Substitutions in a minibinder against human oxidized purine nucleoside triphosphate hydrolase

The target was human oxidized purine nucleoside triphosphate hydrolase.

Target sequence: MGASRLYTLVLVLQPQRVLLGMKKRGFGAGRWNGFGGKVQEGETIEDGARRELQEESGLTVDALHKVGQIVFEFVGEPELMDVHVFCTDSIQGTPVESDEMRPCWFQLDQIPFKDMWPDDSYWFPLLLQKKKFHGYFKFQGQDTILDYTLREVDTV

Starting minibinder: LSLYTIIRTIVAMINDIIERVKKARAAGDEDAGFKIRLGKRQIREHLKMLENLVEELAREEGEGSDNYKDALAAFDDVKRKANVVLNQ

In silico complex, binder last:
């Protein structure tokens, strides 16, 4: 495994709905996703998750719960994405559209998986069951998973 | 999250994955083999999760409950649709 870069992903998950953002530009534009990005030098991974949630949606959060870690490999790219996944149901504020993201609430049985990254439908069932997980996904381009591993863990 | 809600969500996911496998077969492009193989693997894993969750719902709410009856019917239906795709 080569060098990796730390990223965060926050799922705002409530009993009947999840908040997703339509990525308006850049990597992953045109897809609904959770909120997150690169962890900056000098901040913790959790601090990065809070910061990115605020920047992309305007929301602040009381508690973040670490629920998973997913490593992404993109064929032809030397750097792996080491994504730390968090979940919360305790937010403050109302989601606000930014230049990067257009937030929208989805009922849990209407999550738009066809307009999301294809790995999401692999691990969302674990997220919904409140199970912790480690995953690895190898992509060719942005649409094709070549292989993956996914397992439940006791400690993220 | 209630077990019933989780079950209905996974049923919806399996239907979406079934459609993705069907599209990959129709397209027949360079990526089709990976999409079909991994989609079928995903369907099998989600069906196993559903079976366990439906059993748990029976224990929590009883086999006579409306939620259980609806969840079991939804599971049986999606399993039938999935088996068509899995056997192709």
């Amino acid at each position: 495994m080569g060098a990796s870069r730390l990223y965060t992903l926050v799922l705002v998950l409530q009993p009947q709905r999840v908040l997703l953002g339509m990525k308006k530009r850049g990597f992953g534009a045109g897809r609904w996703n959770g909120f997150g990005g690169k962890v900056q030098e000098g901040e913790t991974i959790e601090d990065g998750a809070r910061r990115e949630l605020q920047e992309e949606s305007g929301l602040t959060v009381d508690a973040l719960h670490k629920v998973g870690q997913i490593v992404f490999e993109f064929v032809g790219e030397p750097e792996l994405m080491d994504v730390h996944v968090f979940c919360t149901d305790s937010i403050q504020g109302t989601p606000v559209e930014s230049d990067e993201m257009r937030p929208c609430w989805f009922q849990l049985d209407q999550i738009p998986f066809k307009d999301m990254w294809p790995d999401d439908s692999y691990w969302f069932p674990l997220l919904l069951q409140k199970k912790k997980f480690h995953g690895y996904f190898k992509f060719q381009g942005q649409d094709t998973i070549l292989d993956y591993t996914l397992r439940e863990v006791d400690t993220v | 999250l209630s077990l019933y809600t989780i079950i209905r969500t996974i049923v919806a996911m399996i239907n979406d994955i079934i459609e993705r496998v069907k599209k990959a077969r129709a397209a027949g492009d360079e990526d089709a083999g990976f999409k079909i193989r991994l989609g079928k693997r995903q369907i099998r894993e989600h069906l196993k999760m559903l079976e366990n969750l439906v059993e748990e719902l029976a224990r929590e709410e009883g086999e006579g409950s409306d939620n259980y009856k609806d969840a079991l019917a939804a599971f049986d239906d999606v399993k039938r649709k999935a088996n068509v795709v899995l056997n192709q």

Every structure and effect here was computed rather than measured, by predicting the complex and scoring its interface.

Step 1. R41Q and Q42A, in the binder's second helix, were predicted to impair binding relative to the starting design, which remained the reference. Gln41 still lay against target Tyr148 but lacked the arginine's hydrogen bond to it and its salt bridge with target Asp147. Ala42 kept touching target Tyr122 but lost the hydrogen bonds to Ser121. The missing polar contacts probably mattered, though the cost could not be divided between the substitutions.

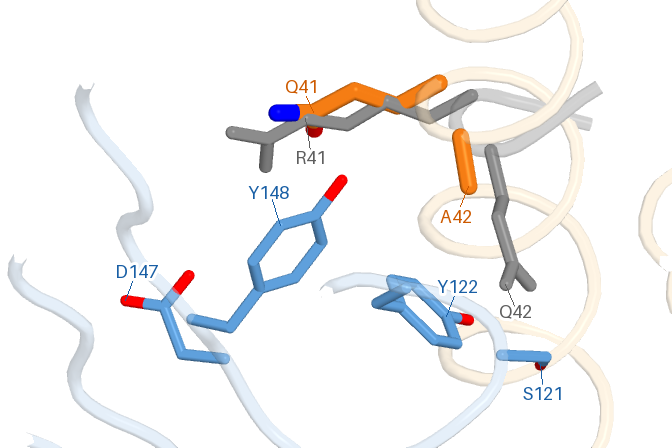
Q42A and R41Q, with old side chains in gray, new ones in orange, and target Ser121, Tyr122, Asp147 and Tyr148 in blue. Throughout, dashed lines are the polar contacts of just the one model drawn; the text follows the consensus of the predictions, so the two can differ.

Step 2. With T9L in the first helix and M49F and L53Y in the second, predicted affinity decreased sharply. In the reference, binder Thr9 hydrogen-bonded to the backbone of target Leu108 and touched Leu128, while binder Met49 and Leu53 rested on target Pro125 and Gln129, respectively. All three replacements were bulkier, so crowding was plausible, but the variant could not be placed reliably enough to tell.

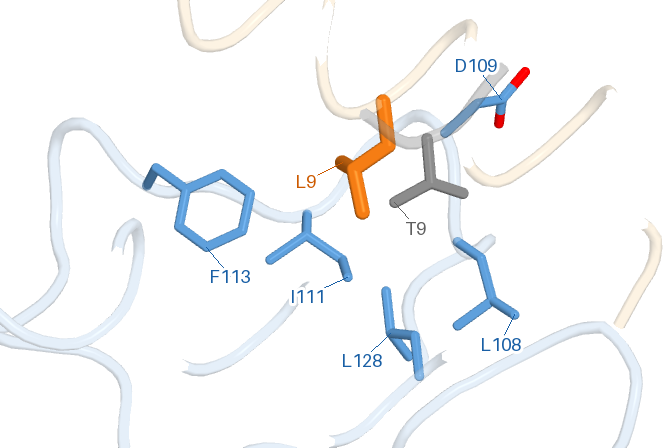
T9L beside target Leu108, Phe113 and Leu128.

Step 3. E45L, in the second helix, was inferior by the score. Binder Glu45 had hydrogen-bonded to target Tyr148, whereas leucine only grazed that residue, Tyr122 and Leu150. Binder Asp31 also lost its hold on target Thr144. The substitution apparently gave up a polar contact without burying enough hydrophobic surface in return.

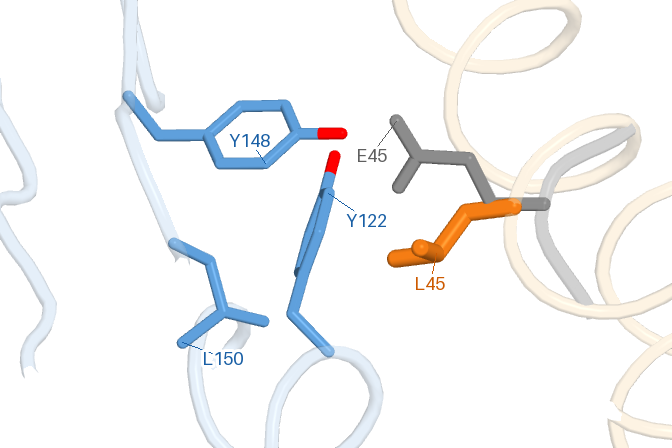
E45L with target Tyr122, Tyr148 and Leu150.

Step 4. T5F, early in the first helix, was predicted to impair binding greatly. Binder Thr5 had sat against target Leu108, but the phenylalanine met target Gln16 instead. Binder Thr9 lost its packing against Leu108 too, and the Asp31 contact with target Thr144 disappeared. The ring may have been too large for this spot, shifting how the binder sat.

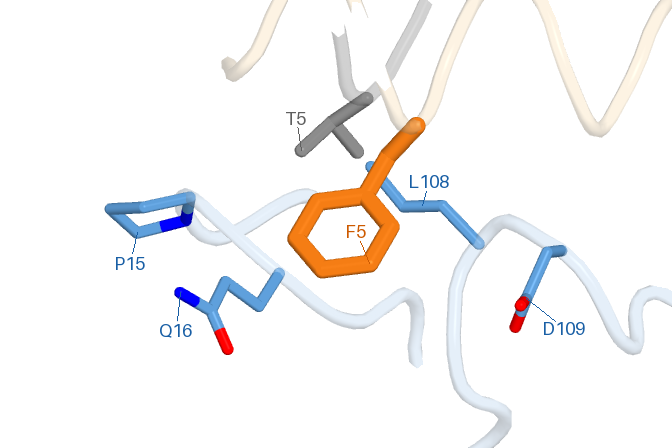
T5F near target Pro15, Gln16, Leu108 and Asp109.

Step 5. Pairing I6Y in the first helix with F34I in the second gave a design far inferior by the score. Binder Ile6 had covered target Leu128 and Gln129, and binder Phe34 had leaned on target Leu146. No dependable arrangement of the complex emerged, so the contacts could not show whether the larger residue at 6, the missing ring at 34 or both were responsible.

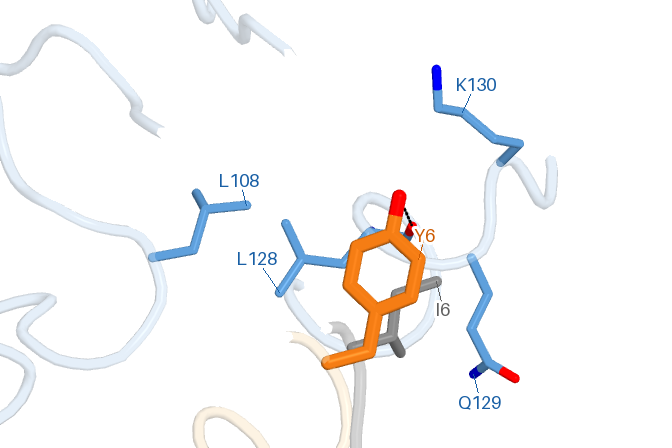
I6Y among target Leu108, Leu128, Gln129 and Lys130.

Step 6. A12Y in the first helix and Q42P in the second increased predicted affinity, and both were carried into the new reference. Where Ala12 had only brushed target Asp109, Tyr12 spread across Asp109, Gln110, Ile111 and Phe113 and hydrogen-bonded to the Ile111 backbone. Pro42 gave up the bonds to target Ser121 and nestled against Tyr122 and Tyr148, while the backbone of binder Leu38 gained a hydrogen bond to target Tyr122. The tyrosine's reach was an appealing explanation, since proline usually strains a helix, but neither substitution was tested alone.

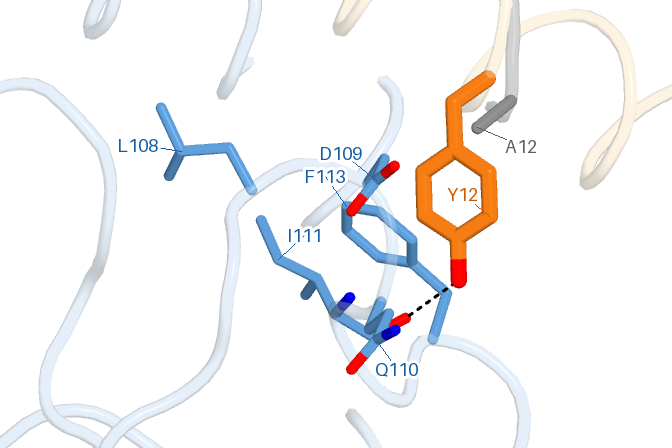
A12Y with target Asp109, Gln110, Ile111 and Phe113.

Step 7. Predicted affinity decreased when I10M, Y12P and N15L were made together in the first helix. Met10 touched target Pro125 as isoleucine had, and binder position 15 had no lasting contact in either form. Pro12 lost the tyrosine's packing and its bond to target Ile111, and hardly reached Asp109. That loss, perhaps with distortion of the helix, seemed the likeliest cause, although the other substitutions could have contributed.

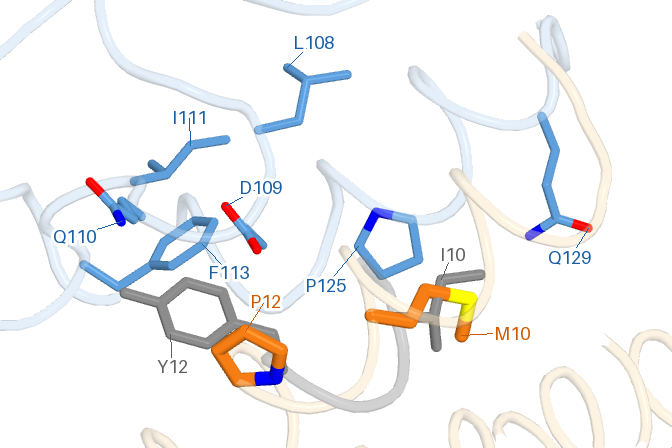
Y12P and I10M, with target residues including Asp109, Ile111, Phe113 and Pro125.

Step 8. F34W, in the second helix, left predicted affinity about the same and was not kept. Tryptophan rested on target Leu146 just as phenylalanine had. Either aromatic ring seemed able to cover this hydrophobic side chain, and the larger one found no additional partner.

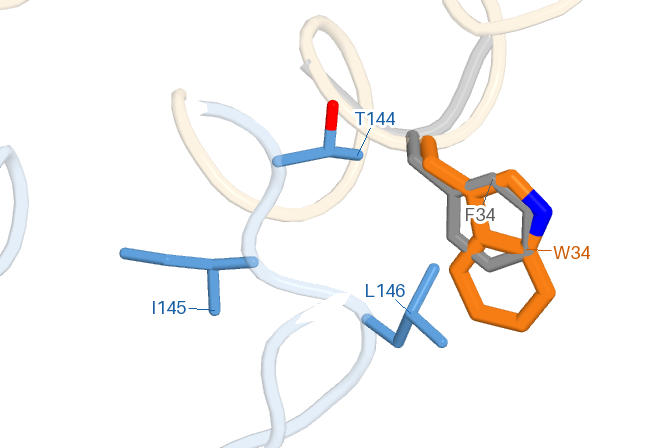
F34W alongside target Thr144, Ile145 and Leu146.

Step 9. L53D, farther along the second helix, was predicted to impair binding. Leucine's packing against target Gln129 became a hydrogen bond, and binder Leu1 and Met13 lost contact with target Pro15 and Leu128, respectively. New polar contacts elsewhere, including a salt bridge from binder Arg8 to target Asp109, did not compensate. Stripping water from a carboxylate is costly, and the bond to Gln129 may not have repaid that cost.

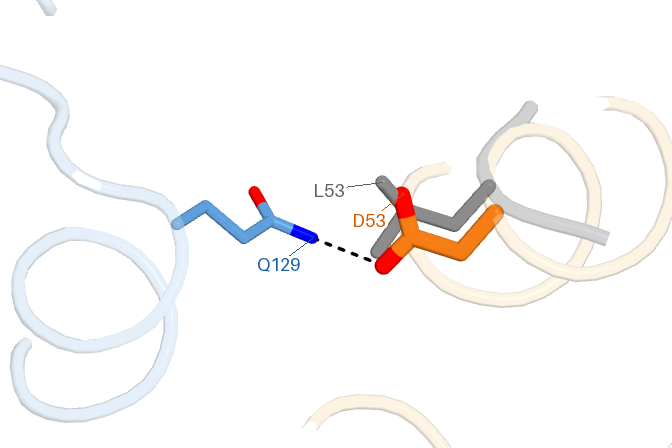
L53D next to target Gln129.

Step 10. L1I at the binder's tip, with T5V and I10T in the first helix, was about level by the score, so the reference stood. Ile1 added target Leu13 and Leu108 to the existing contacts with Pro15 and Leu128. Val5 exchanged threonine's hydrogen bond to target Gln16, present in this reference, for packing against Leu108, while Thr10 nearly lost touch with target Pro125. Gains and losses may have cancelled, or each may have mattered little.

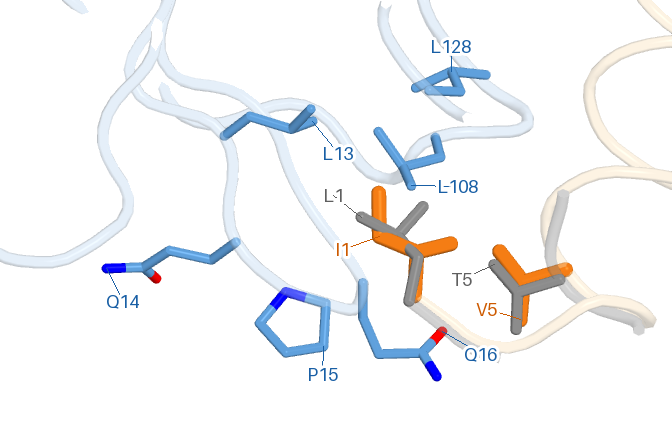
L1I and T5V with target Leu13, Pro15, Gln16, Leu108 and Leu128.

Step 11. R20L, in the first helix, was predicted to make little difference to binding and was dropped. Binder Arg20 had touched target Pro118 and hydrogen-bonded to the Phe113 backbone, while leucine made no persistent contact. The arginine's contacts therefore looked dispensable, as can happen with a long, flexible side chain.

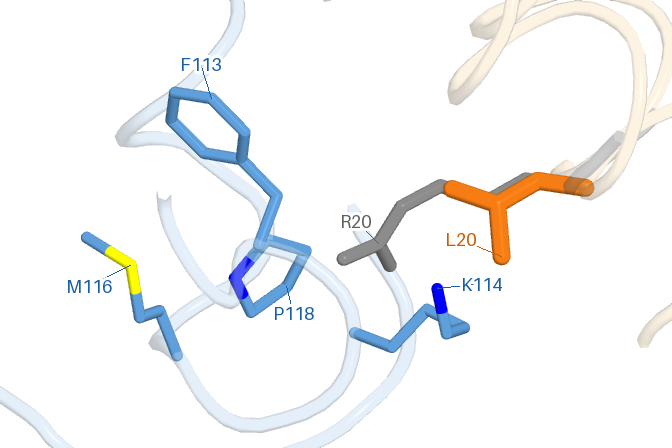
R20L near target Phe113, Lys114, Met116 and Pro118.

Step 12. D16Y, one helical turn from binder Tyr12, was superior by the score and became the reference. Asp16 had touched only target Phe113. Tyr16 lay against Phe113, Lys114 and Ser121 and hydrogen-bonded to the Phe113 backbone, a bond that binder Arg20 gave up. Because this substitution came alone, the gain belonged to it, probably because tyrosine offered both a broad ring for packing and a polar tip.

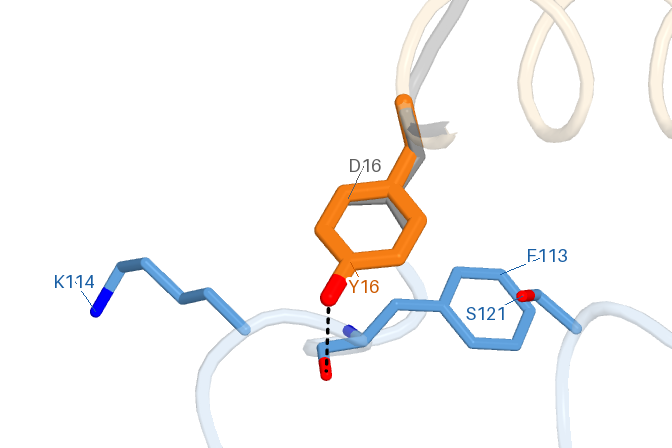
D16Y with target Phe113, Lys114 and Ser121.

Step 13. Predicted affinity was essentially unchanged by I17L in the first helix, and the reference stayed. The side chain's contact moved from target Ser121 to Tyr122, and binder Lys35 replaced Asp31 against target Thr144. These looked like roughly even trades.

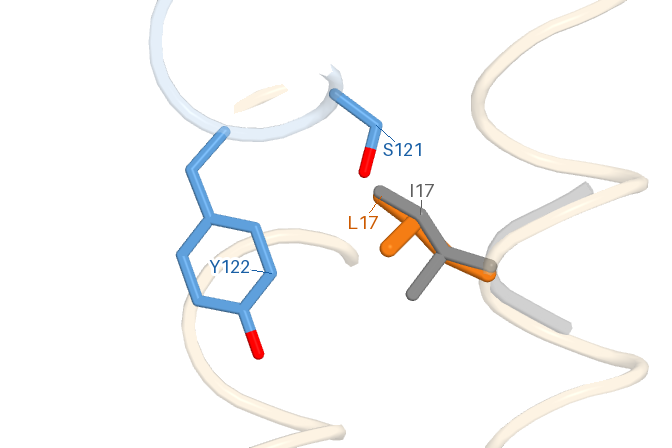
I17L beside target Ser121 and Tyr122.

Step 14. M13I and I17L in the first helix, with L38M in the second, were predicted to improve binding, and all three were kept. Ile13 retained target Phe113 and Pro125, released Phe124 and Leu128, and picked up Ser121. Leu17 now reached both target Ser121 and Tyr122. Met38 had the same partners as leucine, namely target Ile145 through Tyr148 and, through its backbone, Tyr122. The contacts did not clearly explain the gain. Since I17L alone had been neutral, a better fit at binder position 13 or 38, or a joint effect, seemed likely.

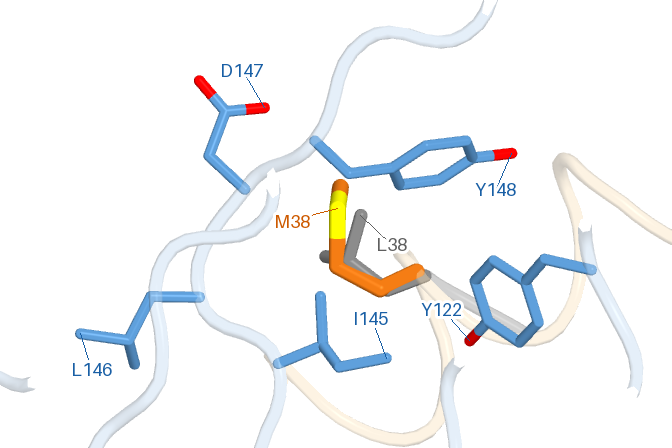
L38M with target Tyr122, Ile145, Leu146, Asp147 and Tyr148.

The design from step 14 was the best overall, far superior to the start by the score and with a confidently predicted interface. It carried A12Y, M13I, D16Y, I17L, L38M and Q42P.

Final sequence: LSLYTIIRTIVYIINYLIERVKKARAAGDEDAGFKIRMGKRPIREHLKMLENLVEELAREEGEGSDNYKDALAAFDDVKRKANVVLNQ

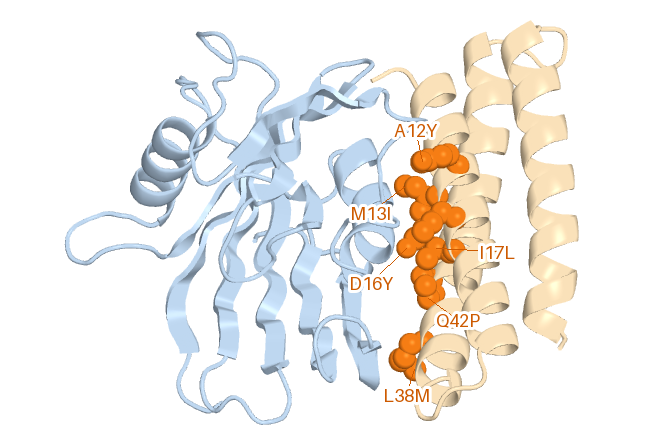
The whole final complex, with the target in pale blue, the binder in pale orange and side chains that differ from the start as orange spheres.

Along the binder's first helix, the predictions favored tyrosines at 12 and 16, which covered the target loop around Phe113 and hydrogen-bonded to its backbone. The evidence was cleanest for position 16. Aliphatic side chains at binder positions 6, 10, 13 and 17 lined the target helix from Ser121 to Gln129. On the second helix, the favored design met the target strand from Thr144 to Tyr148 with an aromatic residue at binder position 34, methionine at 38 and arginine at 41 opposite target Asp147. It also placed binder Pro42 against target Tyr122 and Tyr148, and kept a polar residue at 45 and leucine at 53.

The predictions argued directly against phenylalanine at binder position 5, leucine at 45 and aspartate at 53. Bulkier residues at 6, 9, 49 and 53, proline at 12, isoleucine at 34 and loss of Arg41 were disfavored only in combinations, so those warnings were less certain.